The target is human CDGSH iron-sulfur domain-containing protein 3, mitochondrial.

Target sequence: ARDLNPRRDISSWLAQWFPRTPARSVVALKTPIKVELVAGKTYRWCVCGRSKKQPFCDGSHFFQRTGLSPLKFKAQETRMVALCTCKATQRPPYCDGTHRSERVQKAEVGSPL

Starting antibody Fv, numbered sequentially along each chain: VH: QVQLVQSGAEVKKPGSSVKVSCKASGYTDDGDNSHWVRQAPGQGLEWMGIISFSDGLTYYNQRFKGRVTITADESTSTAYMELSSLRSEDTAVYYCAREIPRQLPVRYWGQGTLVTVSS VL: DIVMTQTPLSLSVTPGQPASISCRSSQSLSSDDDYSNFHWYLQKPGQSPQLLIYKVSNRASGVPDRFSGSGSGTDFTLKISRVEAEDVGVYYCMQTAKLPDTFGQGTKLEIK

In silico complex, binder last:
């Protein structure tokens, strides 16, 4: 018999034994990008902020050895959404207005917050 | 815990190819990158290349470009390294290693696979 | 490619005495974040390499506190405050800041 959730929180559990040195995203843009998501299609939202094809992954996270990975998600319905480009949203991958904050607005594009 | 188990030792003739497998077991979630590193007898560690399980992206050490192909099967958590046009100087122990958990450097290493190239 | 140069390449130490290993990178390992992607591995005789120190100064799980790492930019140091018999092996530095990832040549530690 096997643990029903072998993948659950392994990174969280290991953090007790490996203090994490956080990998940091950079601000790619200070305004979200509106895109039409297509039902059933899988997307890779850029987490690291280094993609030249914002808001989506272009492989920069890998080739620049950022330690970050894109957020993979499948659209449940076809609709227009605003996707975060400042990389500080509390509802990834969606814009939640955080880009308007003083912290983001004062940041340099291409730099971490 | 996480274990990386590699395929067994191989004896190969010059000019042939070898494919080494590396299967991860245990609590492997989001082990996003797999590395291959070799060590010739009495020598240091030599980095060969890396693959992302989630993206399929690869990068090879230029020293091996053209002879190394790294692949991965996410469904079985298995990485493969194929080295072609083997030469006697390719005799080495070949290690796989995984970045588990993601965002940490390589922590888990396979047991090594000895590949001997001789005529 | 970033070249990692270790000194010394061989080190013989009386048990209980300190040891220090240096690693220099050909380029700065500083990144956009606060941390260098610089690590230390130990390969004990007959074994696979094992992670010792990651991100300059963080000890991997199970690594005794007599091991410490420090450094920044291009100069990094591994120190063992009191060498024990189980510490024998070859120590490698590694950078993961830029592809291709690269190792130092190794430092063989022996007990005299």
């Amino acid at each position: 018999a096997r643990d029903l959730n072998p993948r659950r929180d392994i990174s969280s559990w290991l953090a007790q034994w490996f203090p994490r040195t956080p990998a940091r995203s950079v601000v790619a843009l200070k305004t979200p990008i509106k895109v039409e998501l297509v039902a059933g299609k899988t997307y890779r939202w850029c987490v690291c902020g280094r993609s030249k094809k914002q808001p989506f992954c272009d492989g920069s996270h890998f080739f620049q050895r950022t330690g970050l990975s894109p957020l993979k998600f499948k659209a449940q319905e076809t609709r227009m959404v605003a996707l975060c480009t400042c990389k500080a949203t509390q509802r990834p991958p969606y814009c939640d207005g955080t880009h308007r904050s003083e912290r983001v607005q004062k940041a340099e594009v291409g730099s971490p917050l | 815990q996480v274990q990386l188990v590699q395929s067994g030792a191989e004896v190969k003739k010059p000019g042939s190819s070898v494919k080494v497998s590396c299967k991860a077991s245990g609590y492997t979630d989001d082990g996003d990158n797999s590395h291959w590193v070799r060590q010739a007898p009495g020598q240091g560690l030599e980095w060969m290349g890396i693959i992302s399980f989630s993206d399929g992206l690869t990068y090879y050490n230029q020293r091996f470009k053209g002879r190394v192909t790294i692949t991965a099967d996410e469904s079985t958590s298995t990485a493969y390294m194929e080295l072609s046009s083997l030469r006697s100087e390719d005799t080495a122990v070949y290690y796989c290693a995984r970045e588990i958990p993601r965002q940490l450097p390589v922590r888990y290493w396979g047991q090594g696979t000895l590949v001997t190239v001789s005529s | 490619d970033i070249v990692m140069t270790q000194t010394p390449l061989s080190l013989s130490v009386t048990p209980g005495q300190p040891a220090s290993i240096s690693c220099r990178s050909s380029q700065s390992l500083s990144s956009d974040d606060d941390y260098s992607n610089f690590h230390w591995y130990l390969q004990k005789p007959g074994q696979s390499p094992q992670l010792l120190i990651y991100k300059v100064s963080n000890r991997a799980s199970g690594v005794p506190d007599r091991f410490s790492g420090s450094g920044s930019g291009t100069d990094f140091t591994l120190k063992i405050s009191r060498v024990e018999a189980e510490d024998v092996g070859v120590y490698y530095c590694m950078q993961t800041a830029k592809l291709p990832d690269t190792f130092g040549q190794g430092t063989k530690l022996e007990i005299k």

Every structure and outcome described here comes from computational prediction, not from measurement.

The first mutant swaps VH Ile100 to Arg, VH Pro101 to Val and VL Asp33 to Phe. Ile100 has no steady contact, Pro101 rests on target Ser11 and Leu14, and Asp33 grazes target Pro22 through Arg24. The result is a predicted loss, so the starting design remains the parent. Phe33 reaches target Val26, Arg50 and Pro112, but Val101 loses the proline's packing, and VH Tyr59 and VL Leu99 leave target Phe63. Those losses may outweigh the new contacts.

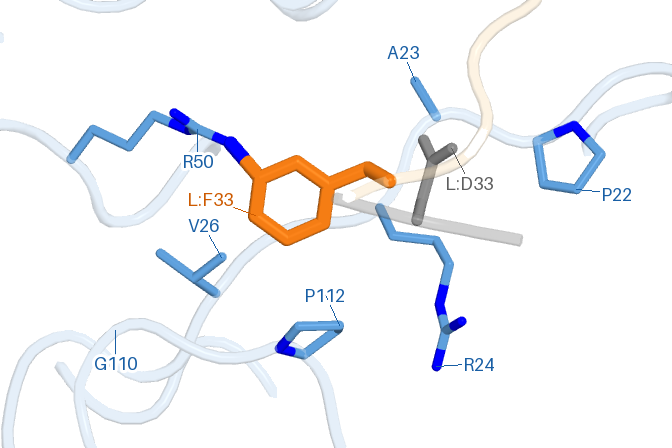
VL Asp33 (old, gray) to Phe (new, orange), with target residues including Arg24, Val26, Arg50 and Pro112 in blue. Each close-up shows one of several predicted models, with close polar atoms joined by dashes; the discussion ignores those that don't recur across predictions.

Next come VH Asp55 to Glu, VL Asp32 to Ser and VL Asp33 to Phe. Asp55 forms a salt bridge with target Arg44 and a hydrogen bond with His61, Asp32 pairs with target Arg50, and Asp33 grazes target Pro22 through Arg24. A slight predicted gain makes this the parent. Glu55 only brushes its neighbors, Ser32 loses contact, and Phe33 lies against target Ser111 and Pro112. The ring's packing may compensate for the weakened charge pairing.

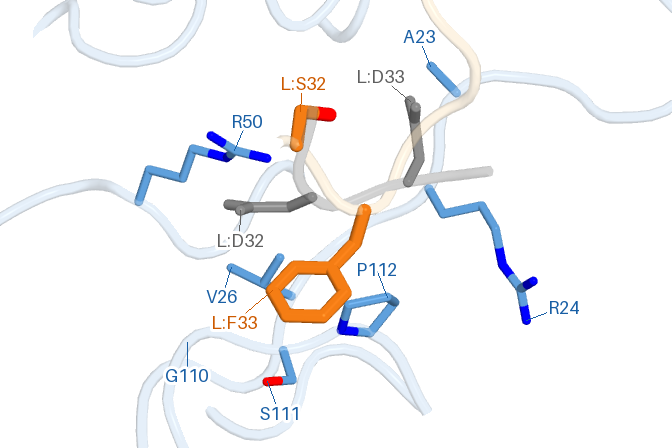
VL Asp33 to Phe and Asp32 to Ser, with target Arg24, Arg50, Ser111 and Pro112.

VL Asp101 to Ser removes a salt bridge to target Arg65. It brings a predicted gain and is kept. Ser101 makes no steady contact, but the pose shifts and the VL Thr96 backbone hydrogen-bonds to that arginine. With VH Glu99 also available to pair with it, a second acid may have been unnecessary.

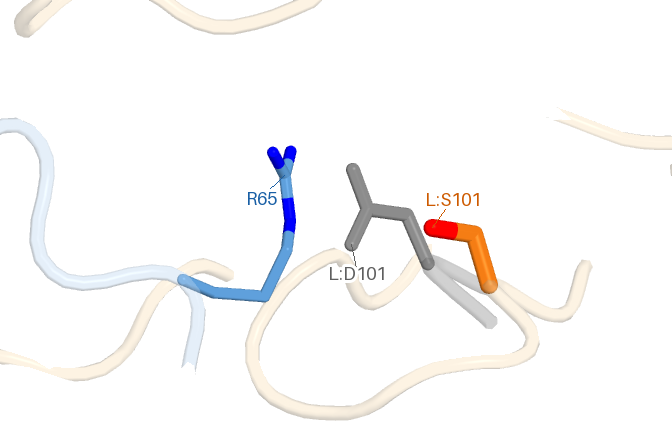
VL Asp101 to Ser, with target Arg65.

VH Gly31 to Asp, VH Pro101 to Val and VL Ala97 to Leu follow. Gly31 has no steady partner, while Pro101 now skims target Arg2 and Ala97 target Arg65. The prediction is essentially unchanged, and the parent stays. Asp31 engages target Arg8 and Ser69, and Val101 meets target Gly67 and Leu68. Possibly offsetting this, the VL Thr96 bond disappears, as does a salt bridge that VH Glu55 makes to target Arg44 in the parent.

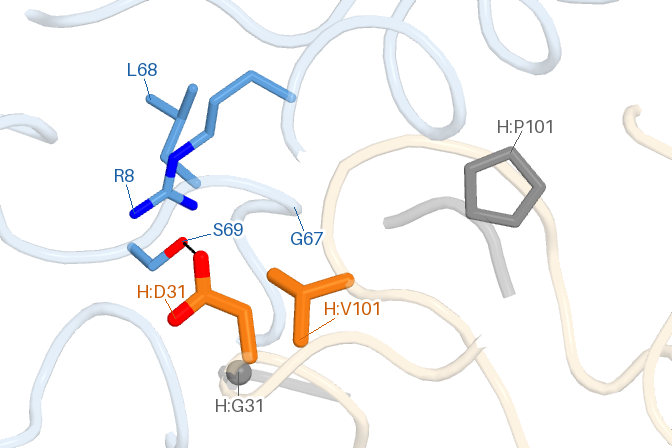
VH Pro101 to Val and Gly31 to Asp, with target Arg8 and Gly67 through Ser69, the old binder overlaid on the new pose.

Another mutant combines VH Ile100 to Arg, VH Gln103 to Asp and VL Ala97 to Leu. Ile100 is unengaged, Gln103 brushes target Thr21 and Ala23, and Ala97 skims target Arg65. Predicted binding holds level, so nothing is kept. None of the new side chains makes more than a glancing contact, which probably explains the tie.

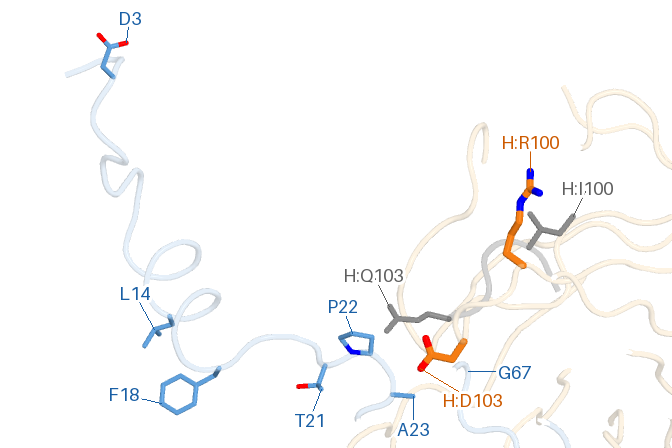
VH Gln103 to Asp and Ile100 to Arg, with target Thr21 through Ala23 and Gly67.

VH Gln103 to Asp and VL Ala97 to Leu return with VH Arg107 to Ser. The first two replace the same light contacts, and Arg107 has no steady partner in this parent. The mutant is dropped after a predicted loss. Asp103 meets target Gly67, Ser107 grazes target Phe18, and VH Tyr27 gains contacts, none of which explains the decline.

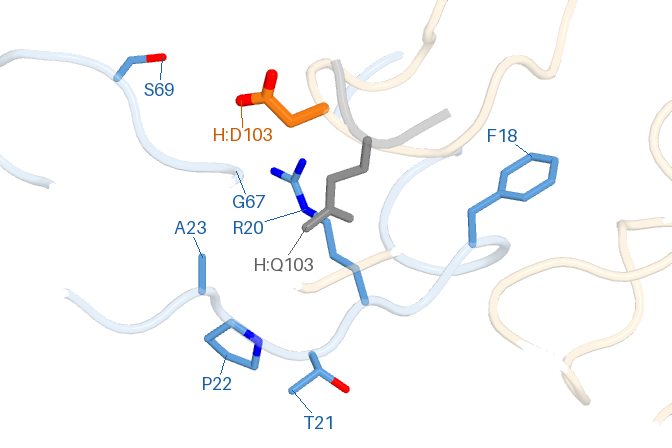
VH Gln103 to Asp, with target Thr21, Ala23 and Gly67.

Now the swaps are VH Pro101 to Val, VH Gln103 to Asp and VL Asn37 to Tyr. Pro101 skims target Arg2, Gln103 brushes target Thr21 and Ala23, and Asn37 is unengaged. With little predicted change, the parent stands. Val101 and VH Leu104 settle on target Gly67, and Tyr37 hydrogen-bonds to the target Thr66 backbone. This looks like an even trade, since VH Glu55 loses its bonds to target Arg44 and His61 and VL Leu99 leaves target Phe63.

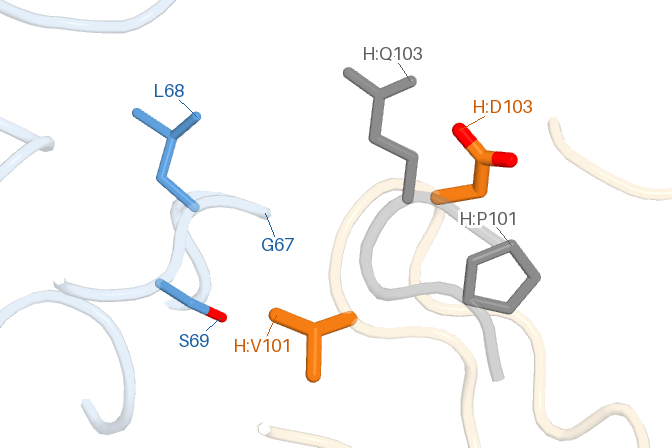
VH Pro101 to Val and Gln103 to Asp, with target Gly67 through Ser69, the old binder overlaid on the new pose.

VH Gln103 to Asp, VL Asn37 to Tyr and VL Ala97 to Leu are then combined, replacing residues that at most brush target Thr21, Ala23 or Arg65. The prediction is again flat, and the swaps are discarded. Tyr37 lies against target Arg24 and hydrogen-bonds to it, but VH Arg102 also approaches that arginine, and repulsion may cancel the benefit.

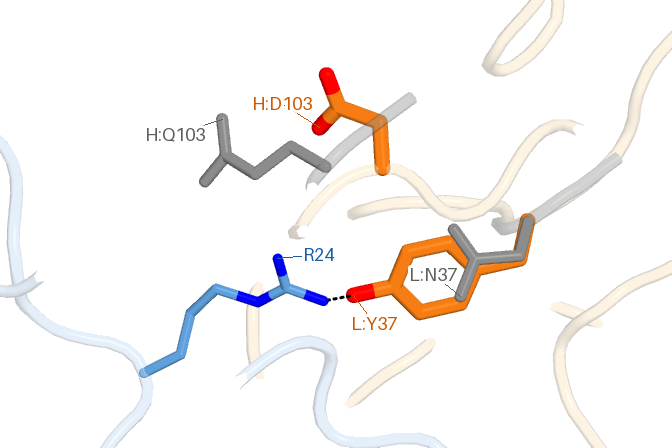
VH Gln103 to Asp and VL Asn37 to Tyr, with target Arg24, the old binder overlaid on the new pose.

The next mutant carries VH Ser52 to His, Tyr59 to Val and Arg102 to Gln. The old residues contact target Phe62, Phe63 and Ser69, respectively. A large predicted loss rules it out. Each replacement keeps its partner, and His52 adds a hydrogen bond to target His61. However, VH Glu55 loses its own bond to that histidine, and VL Leu99 leaves target Phe63. Changing side-chain sizes around this aromatic patch may spoil the fit, though no single swap can be blamed.

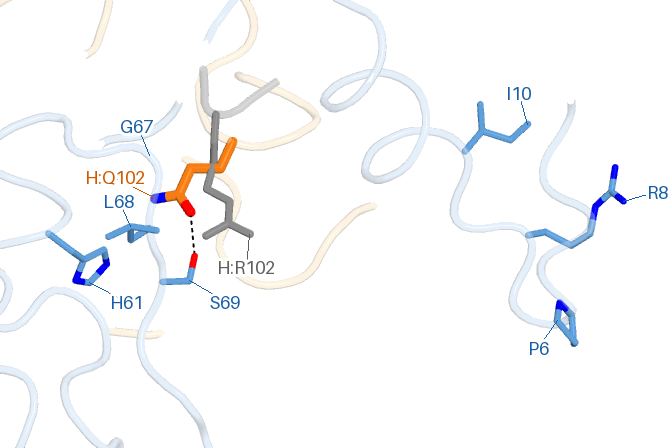
VH Arg102 to Gln, with target His61 and Gly67 through Ser69.

VL Tyr35 to Glu replaces a ring that only grazes target Thr21. Predicted binding scarcely moves, and the parent is retained. Glu35 finds no steady partner, while VH Arg102 settles along target Gly67 through Ser69. The tyrosine seems to contribute little here.

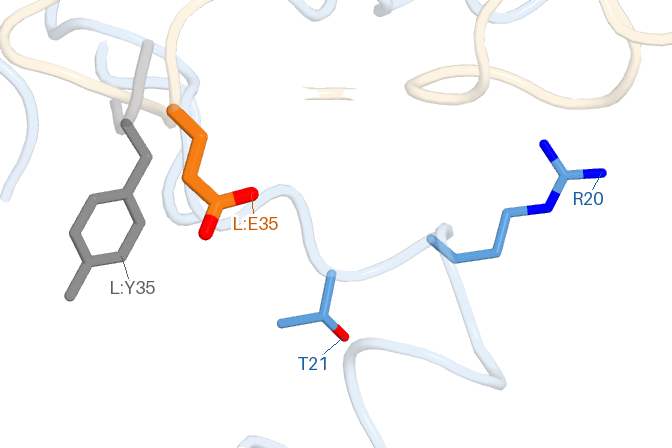
VL Tyr35 to Glu, with target Arg20 and Thr21.

VH Asp30 to Thr, Gln103 to Asp and Pro105 to Tyr come together. Of these, only Gln103 touches the target, lightly, at Thr21 and Ala23. The mutant shows a predicted gain and becomes the parent. None of the new residues makes steady contact, but VH Leu104 now rests on target Arg65 and Gly67. Changing both its neighbors may reposition the loop, although the same packing appeared earlier without a net benefit.

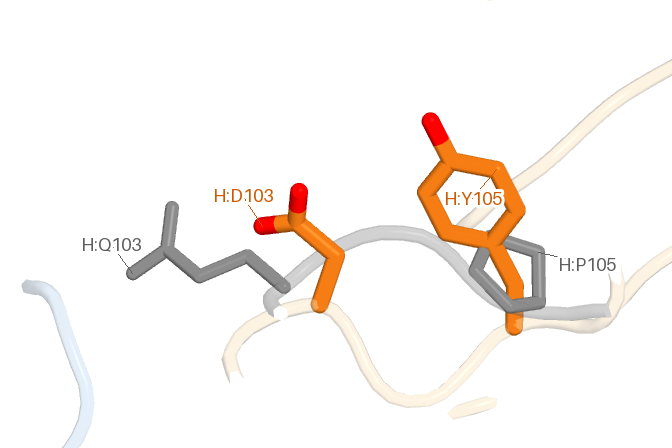
VH Gln103 to Asp and Pro105 to Tyr, the old binder overlaid on the new pose, with no target residue near enough to draw.

On this parent come VH Gly31 to Asp, Pro101 to Val and Val106 to Ile, all at positions without steady contact. A predicted gain carries all three forward. Asp31 hydrogen-bonds to target Ser69, Val101 covers target Gly67, and Ile106 stays unengaged. Glycine leaves its backbone accessible, which may suit a compact nonpolar neighbor. The first two swaps appeared earlier in a tie, so their value may depend on the surrounding sequence, or Ile106 may help indirectly.

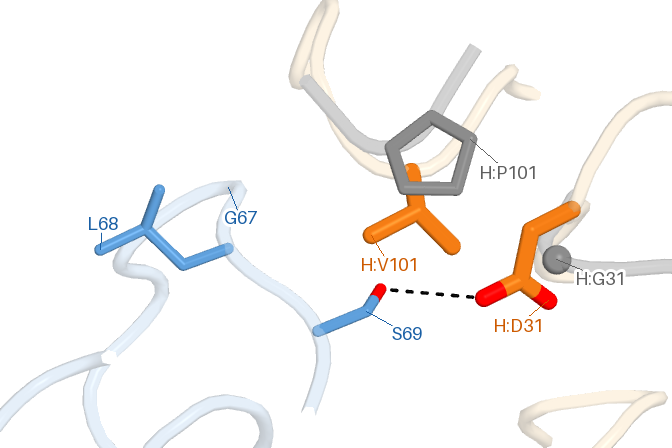
VH Pro101 to Val and Gly31 to Asp, with target Gly67, Leu68 and Ser69.

VH Asp31 to Asn, VH Val101 to Leu and VL Asp34 to Glu are next. Asp31 bonds to target Ser69, Val101 covers target Gly67, and Asp34 is unengaged. The predicted effect is neutral, so the parent stays. Asn31 only brushes the serine, Leu101 still covers the glycine, and Glu34 meets target Asn5 and Trp17. That new packing may be offset by Glu34 nearing the like-charged target Asp3 and by VH Glu55 losing its salt bridge.

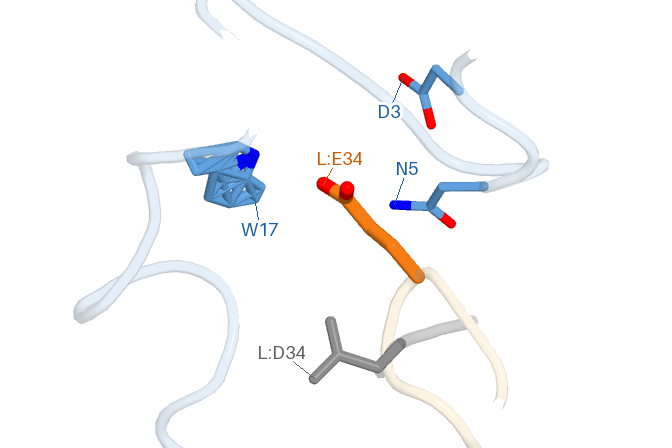
VL Asp34 to Glu, with target Asp3, Asn5 and Trp17, the old binder overlaid on the new pose.

In VL, Ser31 to Asn joins Asn37 to Tyr and Ala97 to Leu. Only Ala97 has even a light contact, with target Arg65. This time there is a predicted loss, and the mutant is set aside. Tyr37 hydrogen-bonds to target Arg24, but VH Asp31, Glu55 and Tyr59 lose contacts with target Ser69, Pro70 and Phe63, respectively, which probably costs more.

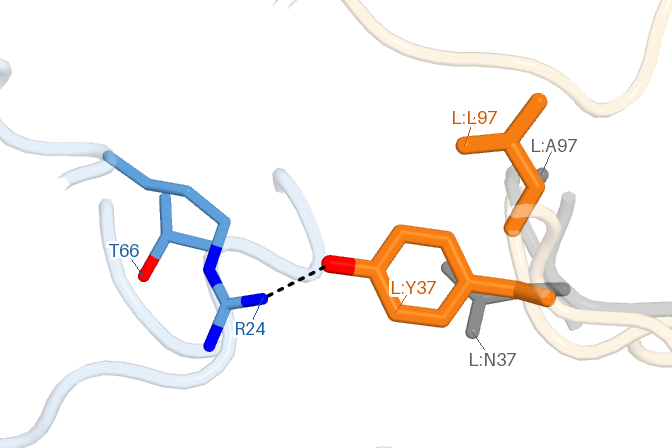
VL Asn37 to Tyr and Ala97 to Leu, with target Arg24 and Thr66.

VL Ser30 to Val, Asp34 to Gly and Ser36 to Thr all replace residues without steady contacts. The prediction is a tie, leaving the parent in place. The new residues are equally unengaged. Elsewhere, VH Asp29 pairs with target Arg8 while VH Glu55 loses its bond to target His61, changes that may balance.

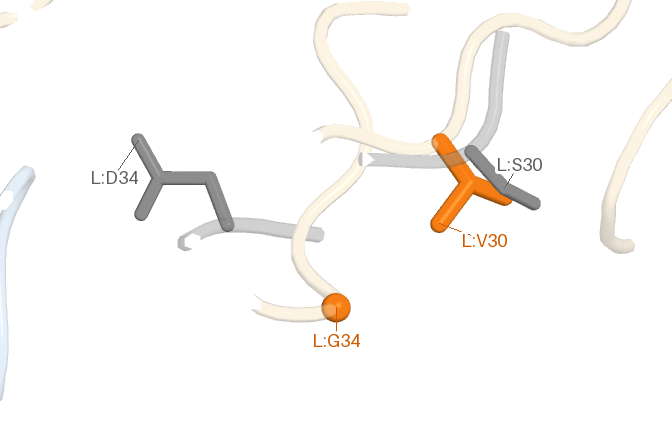
VL Asp34 to Gly and Ser30 to Val, the old binder overlaid on the new pose, with no target residue near enough to draw.

That parent is the best design, with a large predicted gain over the start and a confidently modelled interface. It carries VH Thr30, Asp31, Glu55, Val101, Asp103, Tyr105 and Ile106, plus VL Ser32, Phe33 and Ser101.

Final sequence: VH: QVQLVQSGAEVKKPGSSVKVSCKASGYTDTDDNSHWVRQAPGQGLEWMGIISFSEGLTYYNQRFKGRVTITADESTSTAYMELSSLRSEDTAVYYCAREIVRDLYIRYWGQGTLVTVSS VL: DIVMTQTPLSLSVTPGQPASISCRSSQSLSSSFDYSNFHWYLQKPGQSPQLLIYKVSNRASGVPDRFSGSGSGTDFTLKISRVEAEDVGVYYCMQTAKLPSTFGQGTKLEIK

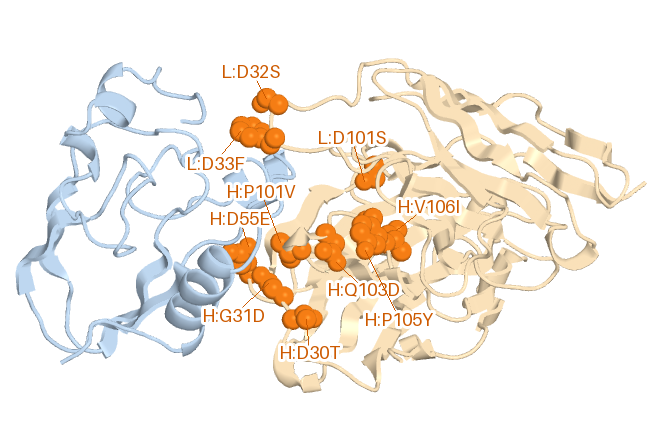
The final complex, with the target pale blue, the binder pale orange and side chains that differ from the start as orange spheres.

The predictions favor close, mostly nonpolar packing around target Phe62 and Phe63, supplied by VH Ile50, Ser52, Leu57 and Tyr59 and VL Leu99. At target Arg65 they favor one acid, VH Glu99, supported by the VL Thr96 backbone, with serine rather than aspartate at VL 101. The favored design also places aliphatic side chains at VH 101 and 104 over target Gly67, an acid at VH 55 beside target Arg44 and His61, a hydrogen-bond acceptor at VH 31 for target Ser69, and an aromatic ring at VL 33 against target Arg24 and Pro112. Most of these preferences are inferred from contacts and grouped swaps.

The predictions argue against changing VH 52, 59 and 102 together, and against trading away packing on target Phe63 for contacts elsewhere. Extra bulk at VL 37 or VL 97 never features in a predicted gain.